Client: The target is antibiotic biosynthesis monooxygenase: MIVEYIRYSIPEDGRDAFVDAYERAARALAASQHCLTYELSSCDEDPSQYVLRIEWDSSKGHLEGFRRSEHFRAFLPHIQPYVKAIAEMRHYTPTRVAGAGGGHASG

The starting nanobody, numbered sequentially along its chain, is: EVQLVESGGGLVQPGRSLTLSCAASGSTLDDYRVGWYRQAPGKQRELVAAILGGATIYADSVKGRFTISRDNAKNSIYLQMNSLRPEDTALYYCARGDPFSFEMDYWGQGTQVTVSS

The predicted pose of the binder on its target:
């Protein structure tokens, strides 16, 4: 599994449109068999900042599966206008430190 | 067709600076991941620096010495190389790929940088 984080810096006038664009693009992520989860979050301390977190089944599933698929071709047009707003993009391999907190375990 | 043309290579003494340029035609660079790679004789091609939007990444060996930049009006990227060392000697390539991929789709022909006394 690979976790991708993309941070965007979005001017105030464009924030609603940005979230709407990602909602449309997320349909392509949801359709991909290689995308396990996705989440777009806004930063409470700085409302201009957004982080997209995507879990991919593997680097191969991301690069060879999704990137070369019709789902990517459906995804990209919605997000292309915001590529200029990318402030950071990183890929992470989970360590052994992961789990559910007490809030999930209470049955 | 997208074409990438590097320039600015040459022979320089250790400690000096060079600026590499890469001009693109056939498409804009500003919506893509673009970067500089290098290949020394007998070694594999390695990433030097890349830029996507405002995000930059550098190889550890060049951090603090090299700076990637982009001029969208000229459809070009640059690599400012300061404090050059003999180990920076390589053929330097400009490359472009889709914004959300590790792979580069288009490569320039390369410009040689030689750092020697």
């Amino acid at each position: 599994m690979i976790v991708e984080y993309i941070r965007y810096s979005i001017p105030e006038d464009g924030r609603d449109a940005f979230v709407d664009a990602y909602e449309r693009a997320a349909r392509a992520l949801a359709a991909s068999q290689h995308c396990l989860t996705y989440e777009l979050s806004s930063c409470d301390e700085d409302p201009s900042q957004y982080v997209l977190r995507i879990e991919w089944d593997s680097s191969k599933g991301h690069l060879e599966g999704f990137r070369r698929s019709e789902h990517f071709r459906a995804f990209l047009p919605h997000i292309q206008p915001y590529v200029k707003a990318i402030a950071e993009m990183r890929h992470y391999t989970p360590t052994r430190v992961a789990g559910a907190g007490g809030g999930h375990a209470s049955g | 067709e997208v074409q990438l043309v590097e320039s600015g290579g040459g022979l320089v003494q250790p400690g000096r600076s060079l600026t590499l340029s890469c001009a693109a035609s056939g498409s804009t660079l500003d919506d893509y991941r673009v970067g500089w790679y290098r290949q020394a004789p007998g070694k594999q091609r390695e990433l030097v620096a890349a830029i996507l939007g405002g995000a930059t990444i550098y190889a550890d060996s060049v951090k603090g010495r090299f700076t990637i930049s982009r001029d969208n009006a000229k459809n070009s990227i640059y690599l400012q190389m300061n404090s050059l060392r003999p180990e920076d000697t390589a053929l330097y390539y400009c490359a472009r790929g889709d914004p959300f991929s590790f792979e580069m789709d288009y490569w320039g022909q390369g410009t040689q940088v030689t750092v020697s006394s």

Consultant: All structures and binding outcomes here are computed predictions, not measurements.

Client: How would you classify a nanobody mutant with aspartate in place of Gly53, valine in place of Phe100 and tyrosine in place of Phe102?

Consultant: Strongly affinity-reducing, by prediction. In the parent, Phe100 of CDR3 fills a hydrophobic target patch formed by Ile6, Phe72, Phe75, Leu76, Ile79, Val83, Ile86 and Met89. Valine may be too small for it, but the mutant has no reliable pose and no swap is isolated.

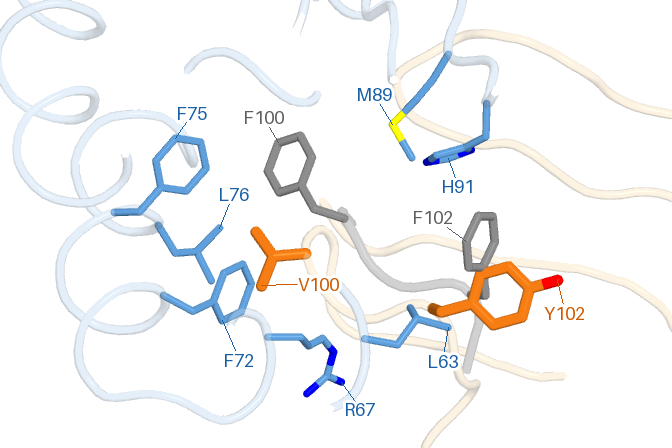
Val100 and Tyr102 on the parent's pose near target Phe72, Met89 and His91, with old side chains gray, new ones orange and target residues blue. Each close-up shows one of several predicted models, with close polar atoms joined by dashes; only those that persist from model to model count as bonds in the text.

Client: Are serine in place of Asp30, leucine in place of Asp31 and isoleucine in place of Leu52 tolerated?

Consultant: No, predicted affinity falls sharply, and placement becomes uncertain. The parent's Asp30 forms a salt bridge with target Lys84, while Leu52 rests against target Val83, Ile86 and Met89. Removing charge or shifting a side-chain branch could disturb these contacts.

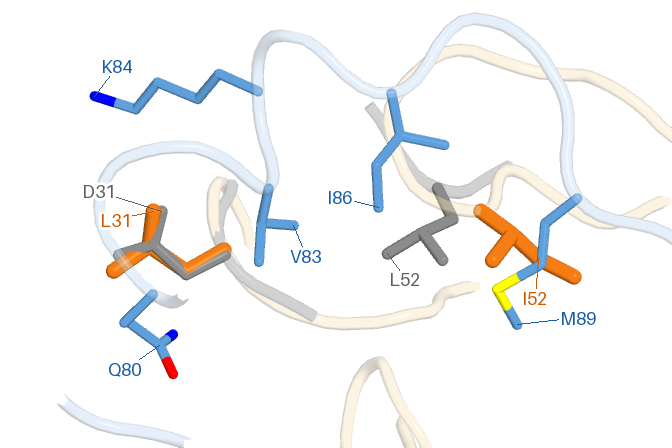
Leu31 and Ile52 on the parent's pose near target Gln80, Val83 and Ile86.

Client: Does leucine in place of Asp31 alone improve, impair or maintain binding?

Consultant: It is expected to impair it severely. The parent's backbone hydrogen bond between Asp31 and target Gln80 does not readily explain so large a loss, and the mutant offers no dependable pose.

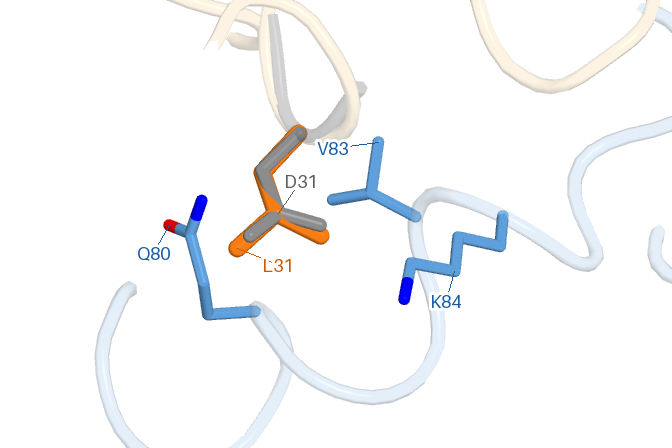
Leu31 on the parent's pose near target Gln80, Val83 and Lys84.

Client: Is affinity gained or lost with histidine in place of Arg33, arginine in place of Gly53 and tyrosine in place of Phe102?

Consultant: Much of the predicted affinity is lost, with no clear binding arrangement. Gly53 grazes target Val83, Lys84 and Ile86, so arginine might crowd them or repel the lysine. The other swaps could also contribute.

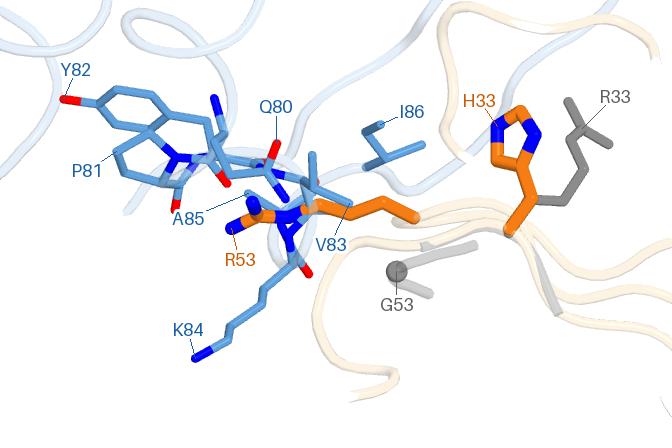
Arg53 and His33 on the parent's pose, with target Gln80 through Ile86.

Client: Is tyrosine in place of Leu52 bad news for binding?

Consultant: Yes, very bad news in the prediction, which cannot place the mutant reliably. Leucine fits against the target's nonpolar Val83, Ile86 and Met89, where a larger ring with a polar tip probably fits poorly.

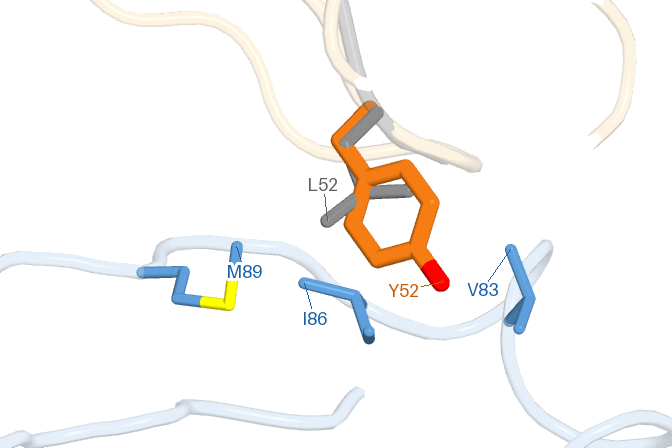
Tyrosine in place of Leu52, with target Val83, Ile86 and Met89.

Client: Suppose it had tyrosine in place of Ala55, glycine in place of Phe100 and tyrosine in place of Phe102. Would it be a poorer binder?

Consultant: Yes, a far poorer one as modelled, with an uncertain pose. Glycine removes the ring from the hydrophobic patch, and bulk at Ala55 might upset its backbone pairing with target Ile86. Tyr102 again comes with other swaps, so its effect is unknown.

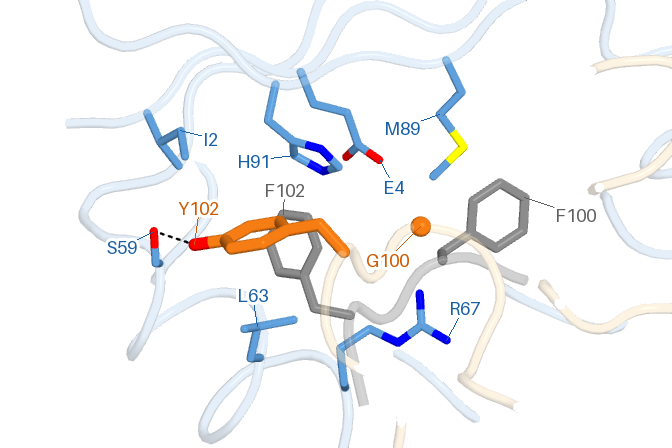
Gly100 and Tyr102, with target Leu63, Arg67, Met89 and His91.

Client: How would you classify serine in place of Asp30, leucine in place of Asp31 and leucine in place of Asp98?

Consultant: Affinity-enhancing by prediction, so this becomes the parent. Asp98 only brushes target Arg67, whereas Leu98 lies against target Phe72 and Leu76, and neighboring Pro99 gains contact with target Leu76 and Gln80. The salt bridge to target Lys84 goes, but Leu31 keeps the backbone hydrogen bond. Wider hydrophobic coverage may explain why a swap that hurts alone is accepted here, though the gain belongs to the combination.

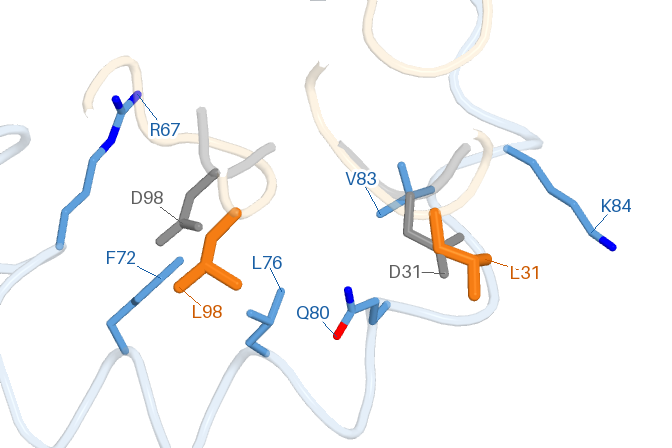
Leu31 and Leu98, with target Phe72, Leu76 and Gln80.

Client: Are phenylalanine in place of Arg33, alanine in place of Gly54 and arginine in place of Leu98 tolerated?

Consultant: No, computed affinity drops steeply, and no convincing pose emerges. Arginine would bring charge to where Leu98 meets target Phe72 and Leu76, a plausible but unproven cause.

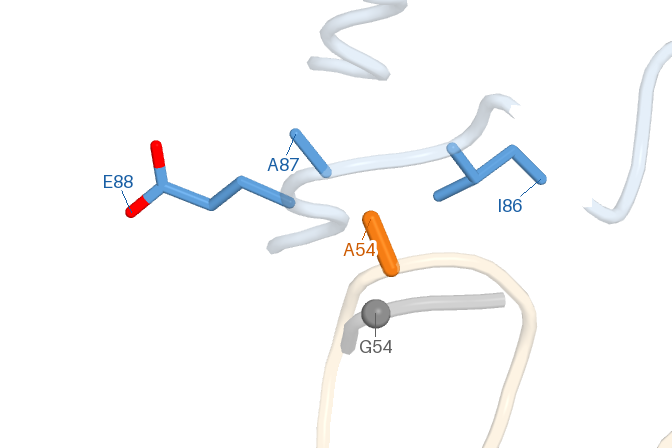
Ala54 on the parent's pose beside target Ile86, Ala87 and Glu88.

Client: What is your estimate for serine in place of Leu52, isoleucine in place of Pro99 and glutamine in place of Glu103?

Consultant: They likely impair binding greatly, and the modelled placement is doubtful. Serine gives up Leu52's nonpolar bulk, isoleucine may reshape the loop over target Leu76, Gln80 and Val83, and glutamine cannot keep the salt bridge to target Arg68.

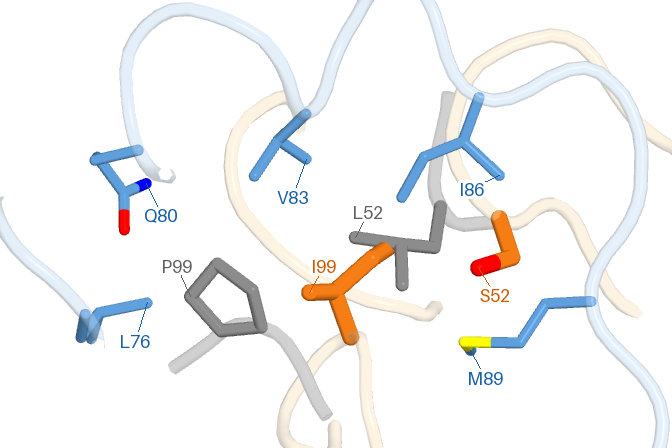
Ile99 and Ser52, with target Leu76, Val83 and Met89.

Client: Does aspartate in place of Phe102 lose or gain affinity?

Consultant: It gains a great deal of predicted affinity and becomes the parent. Phe102 by now only skims target Arg67, and aspartate lightly touches target Leu63 and Arg67, so contacts explain little. Perhaps a negative charge near the arginine suits this spot better than an underused ring.

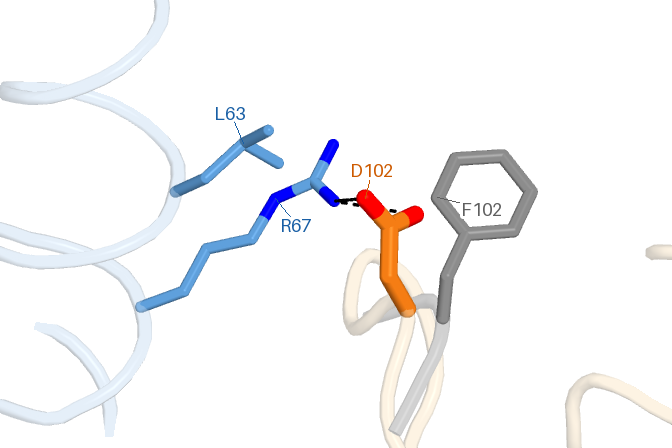
Aspartate in place of Phe102, with target Leu63 and Arg67.

Client: Is alanine in place of Gly54 bad news?

Consultant: Neither good nor bad for predicted binding, so the parent stays. Alanine preserves the backbone pairing with target Ile86 and adds contact with target Ala87, without evident benefit.

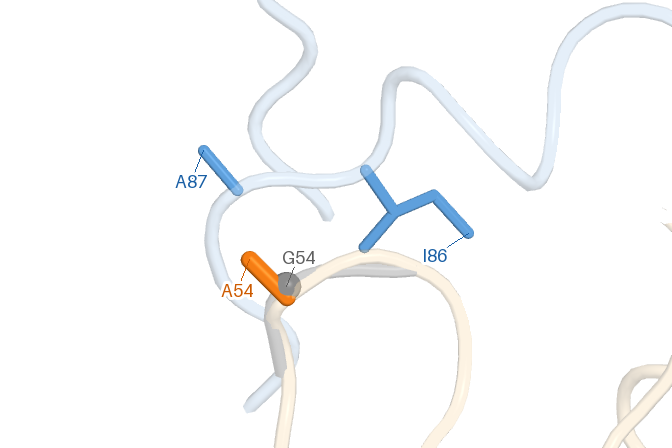
Alanine in place of Gly54, with target Ile86 and Ala87.

Client: Suppose that swap came with aspartate in place of Thr28 and alanine in place of Val34. Would binding be poorer?

Consultant: No, it is predicted to be better, and all three carry forward. Ala54 makes the same contacts as it does alone, and positions 28 and 34 have no stable target contact before or after. Elsewhere, Leu31 now meets target Pro81 and Ala55 meets target Met89, suggesting an indirect adjustment of the loops.

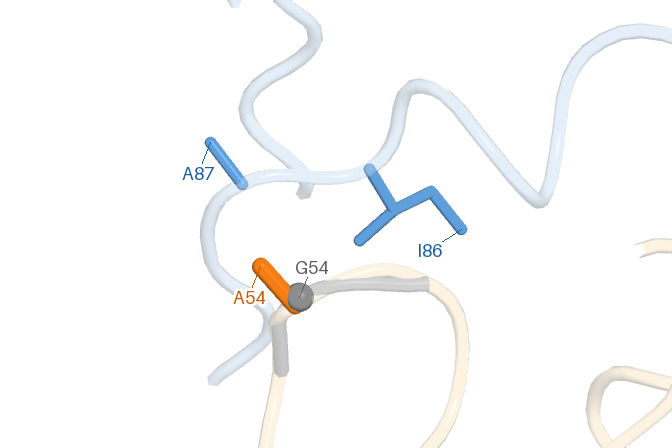
This mutant's Ala54 beside target Ile86 and Ala87.

Client: How would you classify isoleucine in place of Leu52, threonine in place of Pro99 and aspartate in place of Phe100?

Consultant: Strongly affinity-reducing, as computed. Asp100 forms a salt bridge with target Arg67, but abandons most of the hydrophobic patch and approaches the like-charged target Glu4. Ile52 loses target Met89, and Thr99 makes only glancing contacts. The new ion pair apparently cannot repay the lost packing.

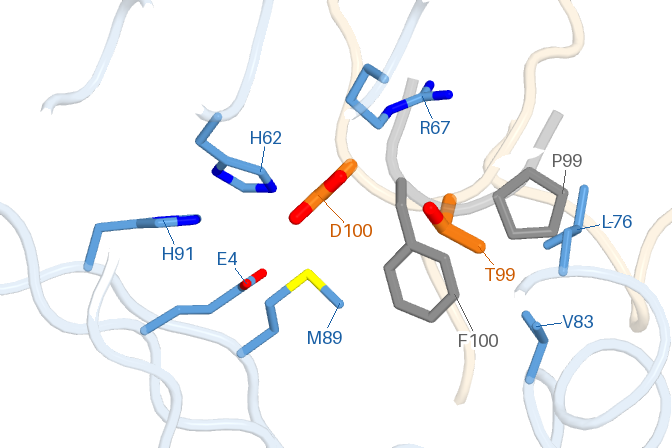
Asp100 and Thr99, with target Glu4, Arg67, Leu76 and Met89.

Client: Are serine in place of Leu31, valine in place of Ala55 and tryptophan in place of Ser101 tolerated?

Consultant: No, predicted affinity falls. Trp101 gains packing against target Arg67, Arg68 and Phe72, but Ser31 loses it against target Gln80 and Pro81. Positions 52 and 55 also lose target Met89, Phe100 loses target Phe75, and Thr56 loses its backbone hydrogen bond to target Arg90. These scattered losses seem to outweigh the local gain.

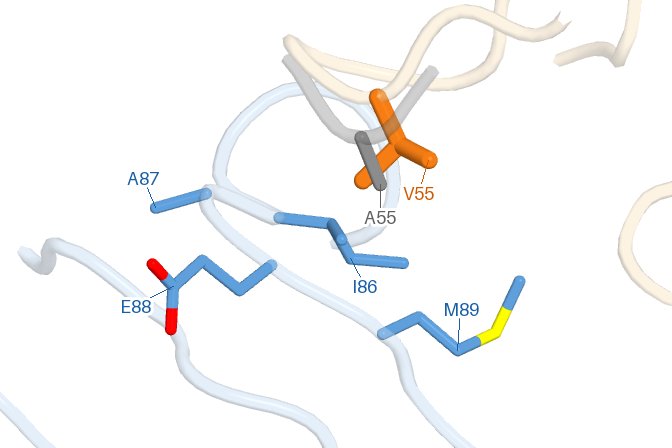
Valine in place of Ala55, with target Ile86 through Met89.

Client: What is your estimate for arginine in place of Leu31, phenylalanine in place of Gly53 and proline in place of Ile57?

Consultant: Severely impaired binding is expected, with no trustworthy pose. Arginine could disturb Leu31's fit against target Gln80 and Pro81, while phenylalanine might crowd CDR2 and proline distort its backbone. Their effects cannot be separated.

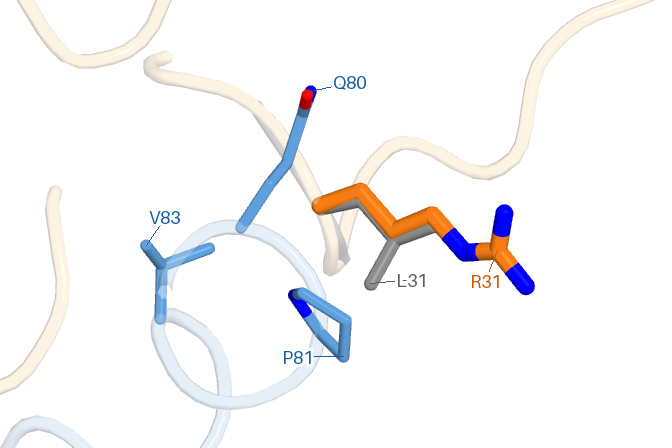
Arg31 on the parent's pose near target Gln80, Pro81 and Val83.

Client: Does threonine in place of Arg33 lose or gain affinity?

Consultant: Neither, by prediction, and the parent is kept. That fits a position where neither side chain consistently reaches the target.

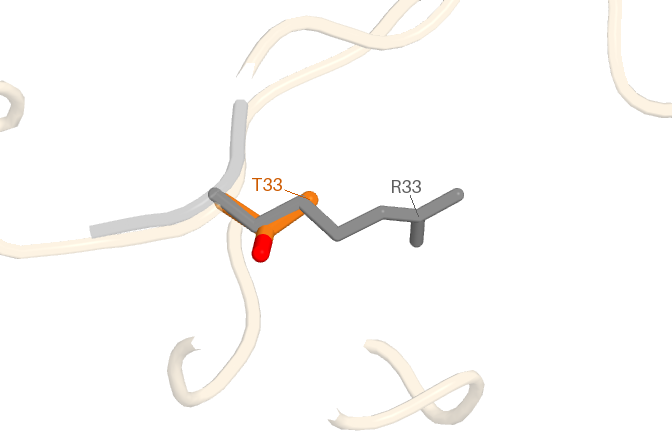
Threonine in place of Arg33, with no target residue close enough to draw.

Client: Is glutamine in place of Glu103 bad news on its own?

Consultant: No, computed binding is about the same, and the parent stays. The salt bridge to target Arg68 fades to a light touch, so it seems dispensable. This points toward Ser52 or Ile99 in the earlier mutant containing this swap.

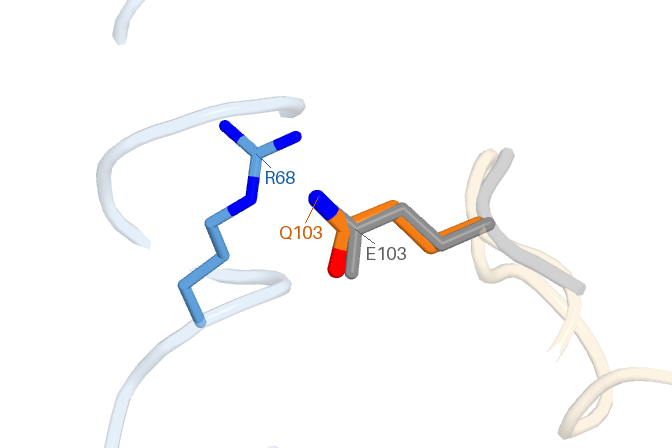
Glutamine in place of Glu103, with target Arg68.

Client: Suppose it had tryptophan in place of Ser30, tryptophan in place of Ala54 and aspartate in place of Phe100. Would it bind more poorly?

Consultant: Yes, far more poorly in the prediction, with no settled pose. Aspartate again puts charge where the ring fills the hydrophobic patch, and the tryptophans may crowd target Lys84 and Ala87.

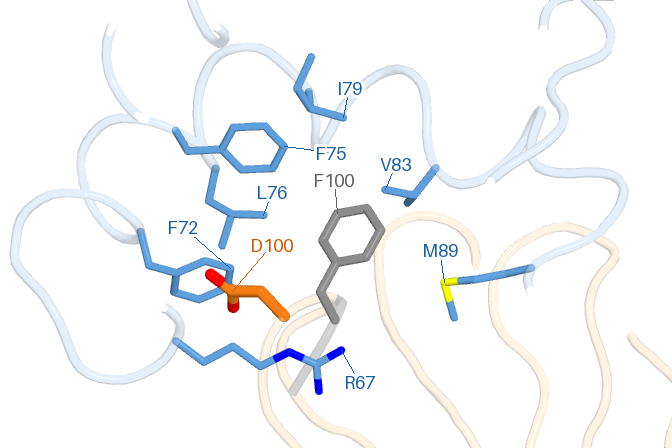
Asp100 on the parent's pose near target Arg67, Phe72, Phe75 and Leu76.

Client: Which design is best overall?

Consultant: The one carrying Asp28, Ser30, Leu31, Ala34, Ala54, Leu98 and Asp102, which has a confidently modelled interface and far better predicted binding than the start: EVQLVESGGGLVQPGRSLTLSCAASGSDLSLYRAGWYRQAPGKQRELVAAILGAATIYADSVKGRFTISRDNAKNSIYLQMNSLRPEDTALYYCARGLPFSDEMDYWGQGTQVTVSS

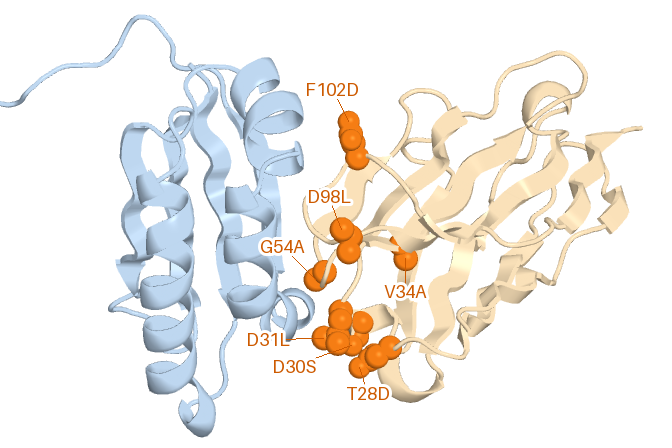
The final complex, with the target pale blue, the nanobody pale orange and side chains that differ from the start as orange spheres.

Client: What does this target want from a binder?

Consultant: The predictions favor a nonpolar core: an aromatic Phe100 in the target's hydrophobic patch, Leu98 and Pro99 over target Leu76, and Leu52 against target Val83, Ile86 and Met89. Support for those CDR3 residues comes only from contacts and combined swaps. Around the core, they favor small residues at nanobody positions 53 to 55, where CDR2 pairs with the backbone of target Ile86, and clearly prefer aspartate to phenylalanine at 102.

They argue against tyrosine at 52 and, less directly, against shrinking or charging the core. Leu31 is favored only in combination. The salt bridges to target Lys84 and Arg68 appear negotiable, and new contacts are not worth sacrificing established packing.